The target is a TfoX C-terminal domain-containing protein from an unclassified member of the bacterial phylum Armatimonadota, and the sequence shown may be one domain of a longer protein.

Target sequence: MPHRTPLTDETPVAELWNLSDLTAGWLNELGIHTHGQLAEADLYELWAELKVRHRQVSKLMFYAVWGAVHNCHWQEVPPSEKDAFEAWRATVK

The site is mostly helical. It mixes acidic residues (Glu40, Asp42, Glu45, Glu81) with aromatic ones (Tyr44, Trp66, Trp88) and small or greasy ones such as Ala39, Leu43 and Val69. Near the end of the chain sit Thr91, Val92 and the basic Lys93.

The binder is a nanobody, a single antibody domain that grips mainly through three loops, CDR1 to CDR3. Its residues are numbered sequentially along the chain, not by an antibody scheme.

Starting binder sequence: QVQLVESGGGLVQAGGSLRLSCAASGSISRFSTVGWYRQAPGKQRELVAAIRSRNIIVYADSVKGRFTLSRDNAKNTVYLQMNSLKPEDTAVYYCNVHRNTAYWGQGTQVTVSS

This is the structural model for those sequences.
């Protein structure tokens, strides 16, 4: 397989930035198999569901899926997006 | 795709009240989180109040009991009633909706004088 595949709505989530076979599997459990499906999801509520299912899920998983949607490395998530998530996450147990 | 227009900001004396409105150009019922953030000079934007998952309302600790968030889905409008205002509430207030990208209004200035 190439290092990199062109991003389309049909691109499997395992091939997106920041995601692995493990984390793609977590998304697959929620019915999310492709970039198009992930891009239509509410990433905040998706993260909350992943956290419920997998205790090891942290803020980094939110950055990972955000980057996967927006085709960038998780370290490149804009500060405003990080700040919005952190404020929102603080109210979720 | 979604445009947000805030209104209702202004100058008010401490102890006073303001009501902020945020009118959306599209249906806000599609977003599970809608709400308000604020940013004072030199500070990071912080959550003030948000509606999560249709009807769960979350407030920052600093505004609980003083601010009330509500929405009118028929009008695609979110409201923030701010009572017992303090100088530390001075900030630009931004309306926000998000799903995988945050959509922001231009902001409305709230200034609370002592």
């Amino acid at each position: 397989m190439p290092h990199r595949t062109p991003l389309t709505d049909e691109t499997p989530v395992a091939e997106l930035w920041n995601l692995s076979d493990l984390t793609a599997g977590w998304l697959n459990e929620l019915g999310i198999h492709t970039h198009g499906q992930l891009a239509e999801a509410d990433l905040y509520e998706l993260w909350a569901e992943l956290k419920v299912r997998h205790r090891q899920v942290s803020k980094l998983m939110f950055y990972a899926v955000w980057g996967a949607v927006h085709n960038c490395h998780w370290q490149e998530v804009p500060p405003s997006e990080k700040d919005a998530f952190e404020a929102w996450r603080a109210t979720v147990k | 795709q979604v445009q947000l227009v805030e209104s209702g900001g202004g100058l008010v004396q401490a102890g006073g009240s303001l009501r902020l409105s945020c009118a959306a150009s599209g249906s806000i019922s599609r977003f599970s989180t809608v709400g308000w953030y604020r940013q004072a000079p030199g500070k990071q934007r912080e959550l003030v109040a948000a509606i999560r998952s249709r009807n769960i309302i979350v407030y920052a600790d600093s505004v609980k009991g003083r601010f009330t968030l509500s929405r009118d889905n028929a009008k695609n409008t979110v409201y923030l009633q701010m009572n017992s205002l303090k100088p530390e509430d001075t900030a630009v207030y931004y309306c926000n909706v998000h799903r995988n990208t945050a959509y922001w209004g231009q902001g409305t200035q709230v200034t609370v004088s002592s």

At the outset, Arg52 in CDR2 forms a salt bridge with the target's Glu45, while CDR3 lies along Leu43, Trp66, His70 and Glu81. Structures and binding effects here all come from computation; nothing was measured. Each variant is compared with the parent sequence, meaning the best design so far.

### N100R with A102S

Do N100R and A102S, both in CDR3, strengthen how the binder holds onto the target? In the parent sequence, Asn100's side chain hydrogen-bonds to the backbone of the target's Ala39 and packs against Leu43, while its backbone bonds to Trp66. Ala102 offers a backbone hydrogen bond to Glu81.

No, predicted binding stays roughly where it was, and the parent sequence is kept. Arg100 gains a salt bridge with Glu40 and touches Val69, but contacts elsewhere disappear, including Arg99's packing on Asp42. The gains and losses may simply offset each other.

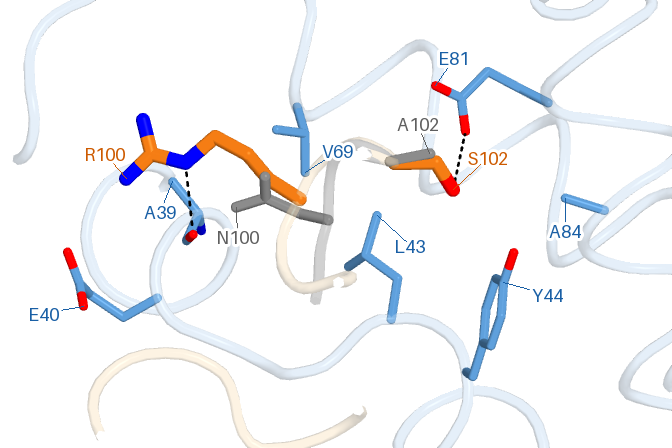
N100R and A102S near the target's Ala39, Glu40, Val69 and Glu81, with old side chains in gray, new ones in orange and target residues in blue. Each close-up shows one of several predicted models, with close polar atoms joined by dashes; the text follows the consensus of the predictions, so the two can differ.

### S53G with V58L

Is predicted binding worse or better with S53G and V58L, two CDR2 mutations? Ser53 hydrogen-bonds to the target's Glu45, and Val58 packs on Thr91.

Worse, so the parent sequence stands. The model doesn't settle on a trustworthy arrangement, leaving no new contacts to read. Glycine has no side chain to replace serine's hydrogen bond, which may contribute, but the two mutations can't be separated here.

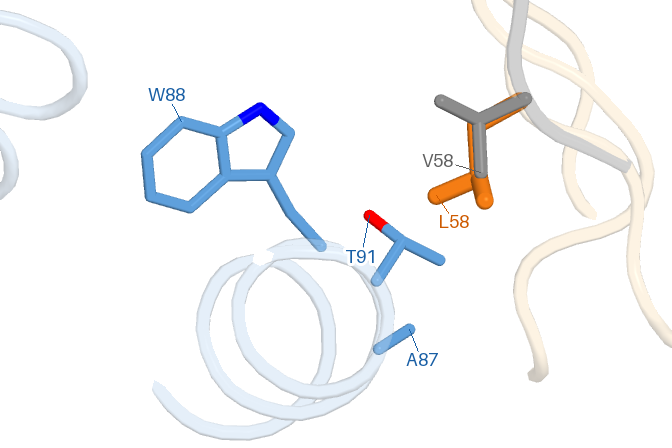
V58L laid onto the parent's pose, beside the target's Ala87, Trp88 and Thr91.

### R99K with A102V

Is binding gained or reduced with R99K and A102V in CDR3? Arg99 packs on the target's Asp42 and shares a backbone-to-backbone hydrogen bond with Leu43. Ala102 touches Glu81 only through its backbone.

Gained, and by a large predicted margin. This variant becomes the new parent sequence. Lys99 keeps the Leu43 bond and adds a salt bridge and a backbone-directed hydrogen bond at Glu40. Val102 keeps its backbone bond and now packs on Glu81 too. A positive charge meeting an acidic residue, plus a larger nonpolar side chain, plausibly explains the gain, though the pair shares the credit.

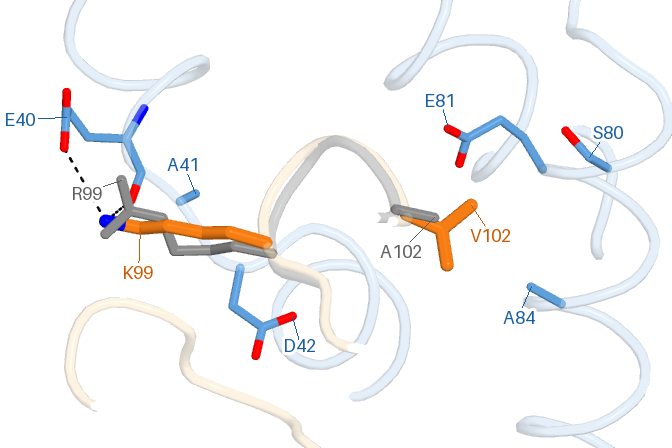
R99K and A102V beside the target's Glu40, Asp42, Ser80 and Glu81.

### N96Y with H98L

Do N96Y and H98L leave the binder's predicted affinity intact? Both are in CDR3. Asn96 makes only slight contact with the target's Ala84, whereas His98 packs on Tyr44.

No, affinity is predicted to drop sharply, and the parent sequence is unchanged. Tyr96 finds no lasting partner. Leu98 covers both Tyr44 and Trp88, yet Thr33 loses its hydrogen bond to Asp42 and Tyr37 loses one to Ala84's backbone. Extra greasy contact apparently doesn't make up for such polar losses.

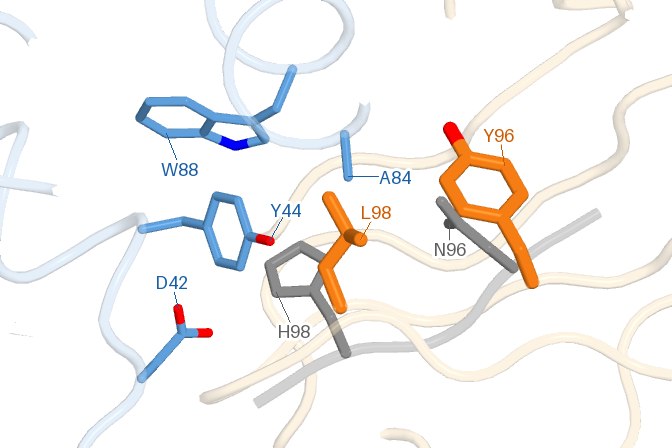
N96Y and H98L near the target's Asp42, Tyr44, Ala84 and Trp88.

### S32I with S53N

Suppose you need a binder at least as good as the parent sequence. Does the variant with S32I in CDR1 and S53N in CDR2 clear that bar? Ser32 hydrogen-bonds to and packs on the target's Asp42; Ser53 packs on Glu45.

No, it is predicted to fall far short, and the parent sequence carries on. With no dependable modelled pose, the new contacts are unknown. Isoleucine can't offer a side-chain hydrogen bond to Asp42, which may be part of the problem.

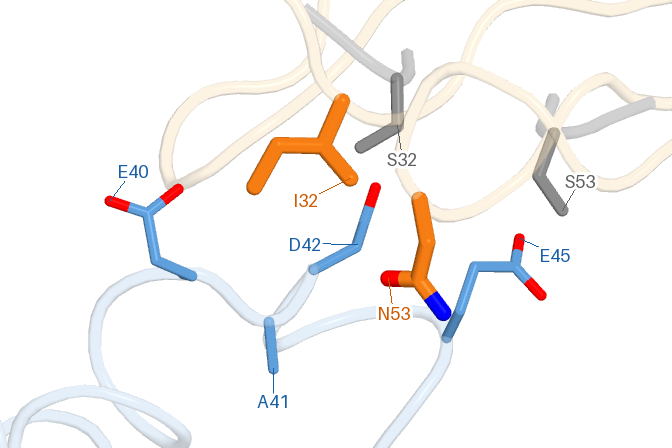
S32I and S53N facing the target's Asp42 and Glu45.

### T33N with N100S

Do T33N in CDR1 and N100S in CDR3 strengthen the hold on the target? Thr33 hydrogen-bonds to the target's Asp42. Asn100 bonds to Ala39's backbone through its side chain and to Trp66 through its own backbone, and it packs on Leu43 and Val69.

No, predicted binding gets much weaker, so the parent sequence remains. Asn33 actually gains hydrogen bonds, reaching Asp42, Glu45 and Trp88. Ser100 keeps the Ala39 bond but loses Val69 and the bond to Trp66, and Val102 loses its backbone bond to Glu81. The smaller serine probably fills the space near Val69 less well.

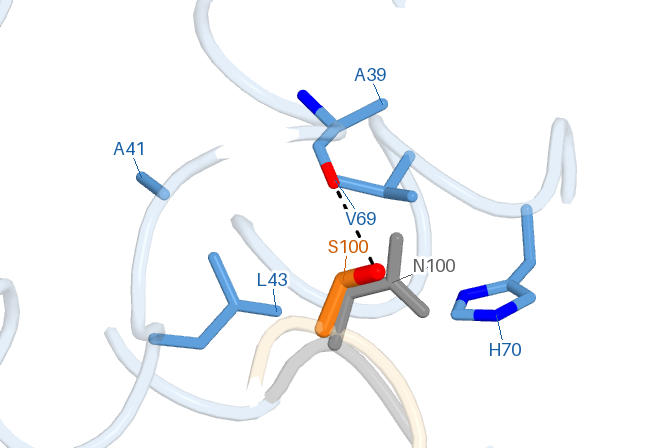
N100S near the target's Ala39, Leu43, Val69 and His70.

### R52V with V102Q

Is predicted binding worse or better with R52V in CDR2 and V102Q in CDR3? Arg52 makes a salt bridge with the target's Glu45 and packs on Trp88 and Val92. Val102 packs on Glu81 and bonds to it through its backbone.

Much worse, and the parent sequence is retained. The prediction gives no clear picture of the altered interface. Valine carries no charge to pair with Glu45, a likely cost, although V102Q may also contribute.

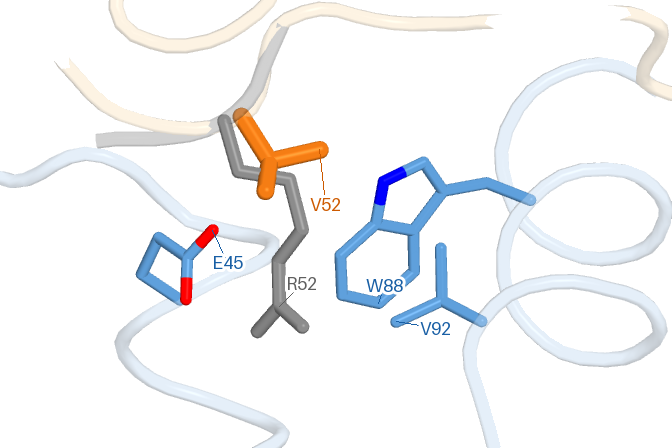
R52V laid onto the parent's pose, near the target's Glu45, Trp88 and Val92.

### F31Y with S32P

Is binding gained or reduced with F31Y and S32P, neighbors in CDR1? Phe31 has no lasting contact with the target. Ser32 hydrogen-bonds to and packs on Asp42.

Gained, according to the prediction, and this variant becomes the new parent sequence. Tyr31 still has no stable partner, while Pro32 keeps the packing on Asp42 but gives up the hydrogen bond. Thr33 now packs on Tyr44, and Val102 on Ala84. Proline's rigidity may help hold the loop in shape, but the contacts don't establish that.

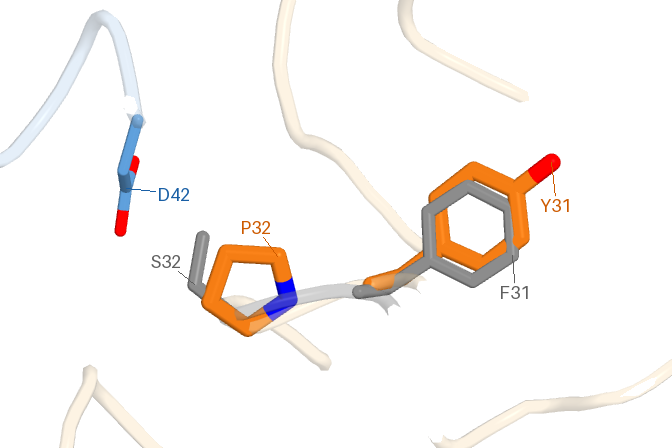
F31Y and S32P beside the target's Asp42.

### T33I with R52K

Do T33I in CDR1 and R52K in CDR2 leave predicted affinity intact? Thr33 hydrogen-bonds to the target's Asp42 and packs on Tyr44. Arg52 has its salt bridge with Glu45 and its packing on Trp88 and Val92.

No, affinity is predicted to drop steeply, and the parent sequence holds. No reliable pose emerges. Lysine preserves the positive charge, so charge alone evidently doesn't rescue this pair; bulkier, nonpolar Ile33 may be the greater burden.

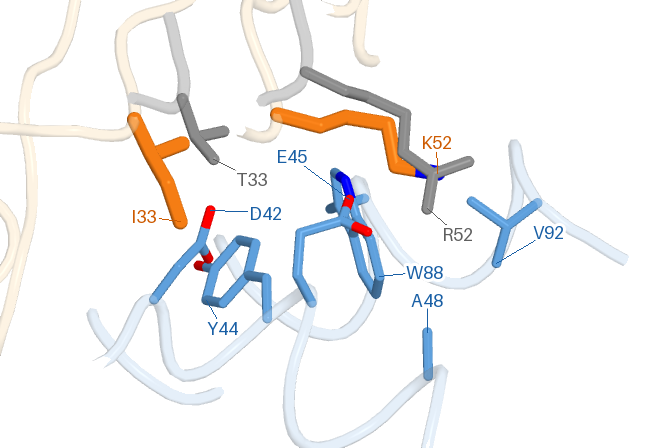
T33I and R52K among the target's Asp42, Tyr44, Glu45 and Trp88.

### T33I with V58H

Does a variant with T33I and V58H at least match the parent sequence? Thr33 has the same contacts with the target's Asp42 and Tyr44 as before, and Val58 in CDR2 only grazes Val92.

No, it is predicted to fall far short, leaving the parent sequence in place. Again the interface can't be modelled with confidence. T33I is common to this variant and the previous one, which makes it a suspect, but it never appears alone.

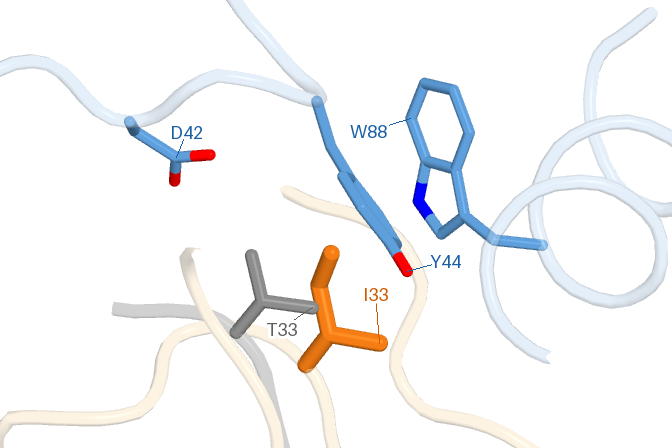
T33I near the target's Asp42, Tyr44 and Trp88.

### V58L with N100Q

Do V58L in CDR2 and N100Q in CDR3 strengthen how the binder holds on? Val58 lightly touches the target's Val92. Asn100 bonds to Ala39's backbone, packs on Leu43, Val69 and His70, and makes backbone bonds to Trp66 and His70.

No, predicted binding is much weaker, and the parent sequence stays. The whole pose shifts. Gln100 keeps several hydrogen bonds but no longer packs on Val69, and Leu58 finds no stable contact. Glutamine's extra length may fit poorly here.

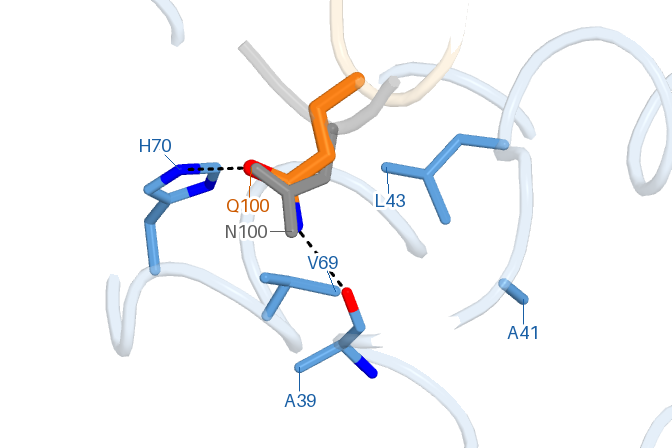
N100Q near the target's Ala39, Leu43, Val69 and His70.

### N100R with V102S

Is predicted binding worse or better with N100R and V102S in CDR3? Asn100 has the network just described, from the target's Ala39 to His70. Val102 packs on Glu81 and Ala84 and bonds to Glu81 through its backbone.

Much worse, so the parent sequence goes on unchanged. Arg100 still reaches Ala39, Leu43, Val69 and Trp66 but loses His70. Ser102 keeps only the backbone bond. Serine is smaller and more polar than valine, so lost packing is a reasonable partial explanation.

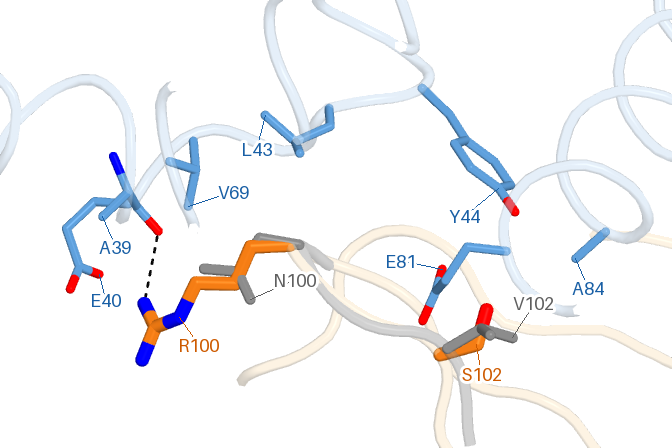
N100R and V102S near the target's Ala39, Val69, Glu81 and Ala84.

### V58L with N100T

Is binding gained or reduced when V58L is paired with N100T? The old residues are the same: Val58 brushing the target's Val92, and Asn100 spanning Ala39, Leu43, Trp66, Val69 and His70.

Gained, by prediction, and this variant becomes the new parent sequence. Leu58 now packs on Val92. Thr100 loses the side-chain bond to Ala39's backbone but packs on Ala39, Leu43 and Val69 and keeps both backbone bonds. Since V58L was also present alongside N100Q, the contrast favors threonine over glutamine at 100; compact, partly nonpolar threonine probably suits this pocket better.

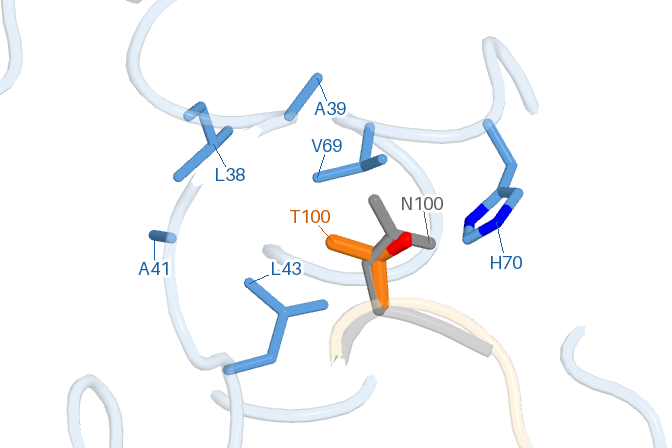
N100T among the target's Leu38, Ala39, Leu43, Val69 and His70.

### P32V with Y59I

Do P32V in CDR1 and Y59I in CDR2 leave predicted affinity intact? Pro32 packs on the target's Asp42, and Tyr59 makes marginal contact with Thr91.

No, affinity is predicted to fall heavily, and the parent sequence is kept. The variant's pose is too uncertain to interpret, and such modest original contacts don't explain so large a loss.

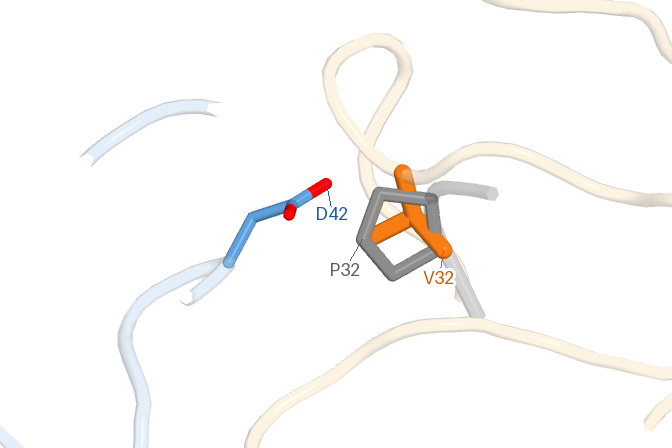
P32V beside the target's Asp42.

### P32K with S53D

Would P32K and S53D give a binder at least as good as the parent sequence? Pro32 packs on the target's Asp42. Ser53 hydrogen-bonds to Asp42 and packs on Glu45.

No, the prediction puts it far below, and the parent sequence survives. No firm interface can be read. Lys32 could in principle suit Asp42, but Asp53 brings a negative charge toward two acidic residues, so repulsion is a likely factor.

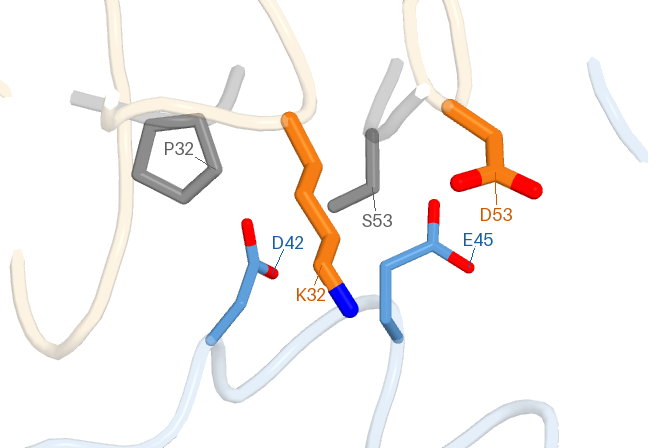
P32K and S53D near the target's Asp42 and Glu45.

### V34M with H98D

Do V34M in CDR1 and H98D in CDR3 strengthen the hold on the target? Val34 has no lasting contact there. His98 packs on Tyr44 and hydrogen-bonds to Glu81.

No, predicted binding weakens greatly, and the parent sequence remains. The modelled contacts are unresolved. Asp98 would place a negative charge near Glu81, which probably hurts, though V34M could matter as well.

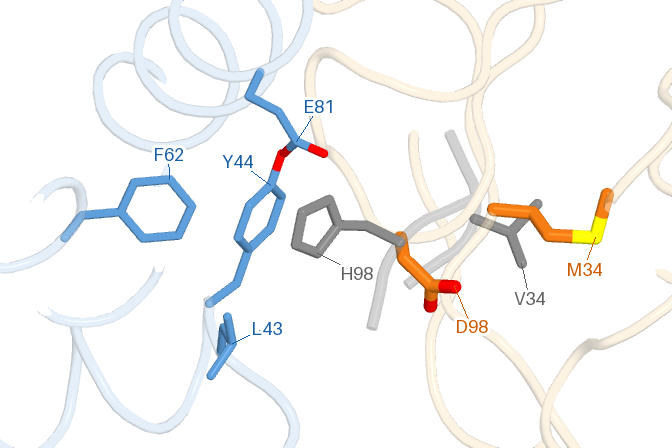
V34M and H98D laid onto the parent's pose, near the target's Leu43, Tyr44, Phe62 and Glu81.

### Y59E with H98I

Is predicted binding worse or better with Y59E in CDR2 and H98I in CDR3? Tyr59 just reaches the target's Thr91, while His98 has its contacts with Tyr44 and Glu81.

Much worse, and the parent sequence is not replaced. Once more, the model offers no dependable pose. Isoleucine has neither histidine's aromatic ring nor its ability to hydrogen-bond through the side chain, a plausible reason for part of the loss.

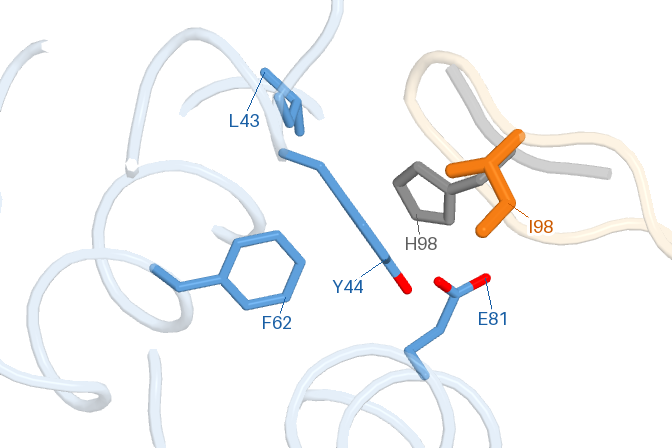
H98I near the target's Leu43, Tyr44, Phe62 and Glu81.

### The overall best

The best design is the one that gained V58L and N100T. It also carries F31Y, S32P, R99K and A102V, and it is predicted to bind far better than the starting binder.

Final binder sequence: QVQLVESGGGLVQAGGSLRLSCAASGSISRYPTVGWYRQAPGKQRELVAAIRSRNIILYADSVKGRFTLSRDNAKNTVYLQMNSLKPEDTAVYYCNVHKTTVYWGQGTQVTVSS

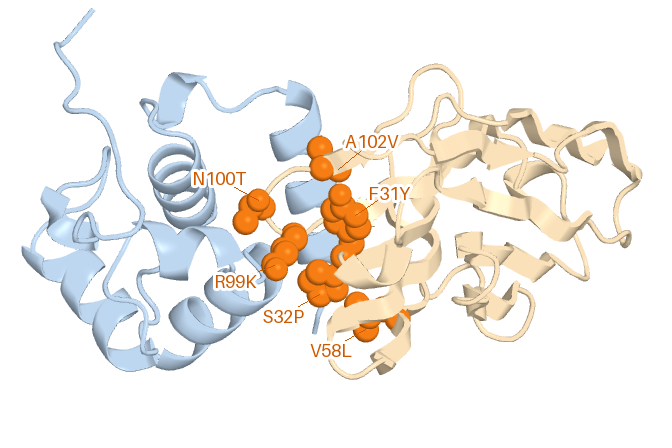
The whole final complex, with the target in pale blue, the binder in pale orange and the side chains that differ from the start as orange spheres.

### What this target wants from a binder

The predictions favor a CDR3 that combines charge, hydrogen bonding and compact packing. At 99, lysine pairs with the target's Glu40. At 100, threonine fits against Ala39, Leu43 and Val69; serine, glutamine and arginine bring no predicted gain in the pairs tried. At 102, valine packs on Ser80 and Glu81, and the variants that replace it do much worse. At 98, histidine serves both Tyr44 and Glu81, and variants with leucine, isoleucine or aspartate there all lose heavily.

In CDR2, keeping Arg52 looks wise for Glu45, Trp88 and Val92. Ser53 is best left small and polar: glycine, asparagine and aspartate all appear in weaker variants. Leu58 can pack on Val92, but its benefit depends on its companions. In CDR1, the predictions favor Pro32 beside Asp42 and Thr33 against Tyr44.

Avoid adding negative charge near Asp42, Glu45 or Glu81, and don't expect extra contacts alone to improve predicted binding. One weak spot remains: the binder's Lys64 sits close to the target's Lys93, a like charge, although Asp61 forms a salt bridge with that same lysine. Because mutations came in pairs, most of these single-position lessons are well-supported suspicions rather than isolated effects.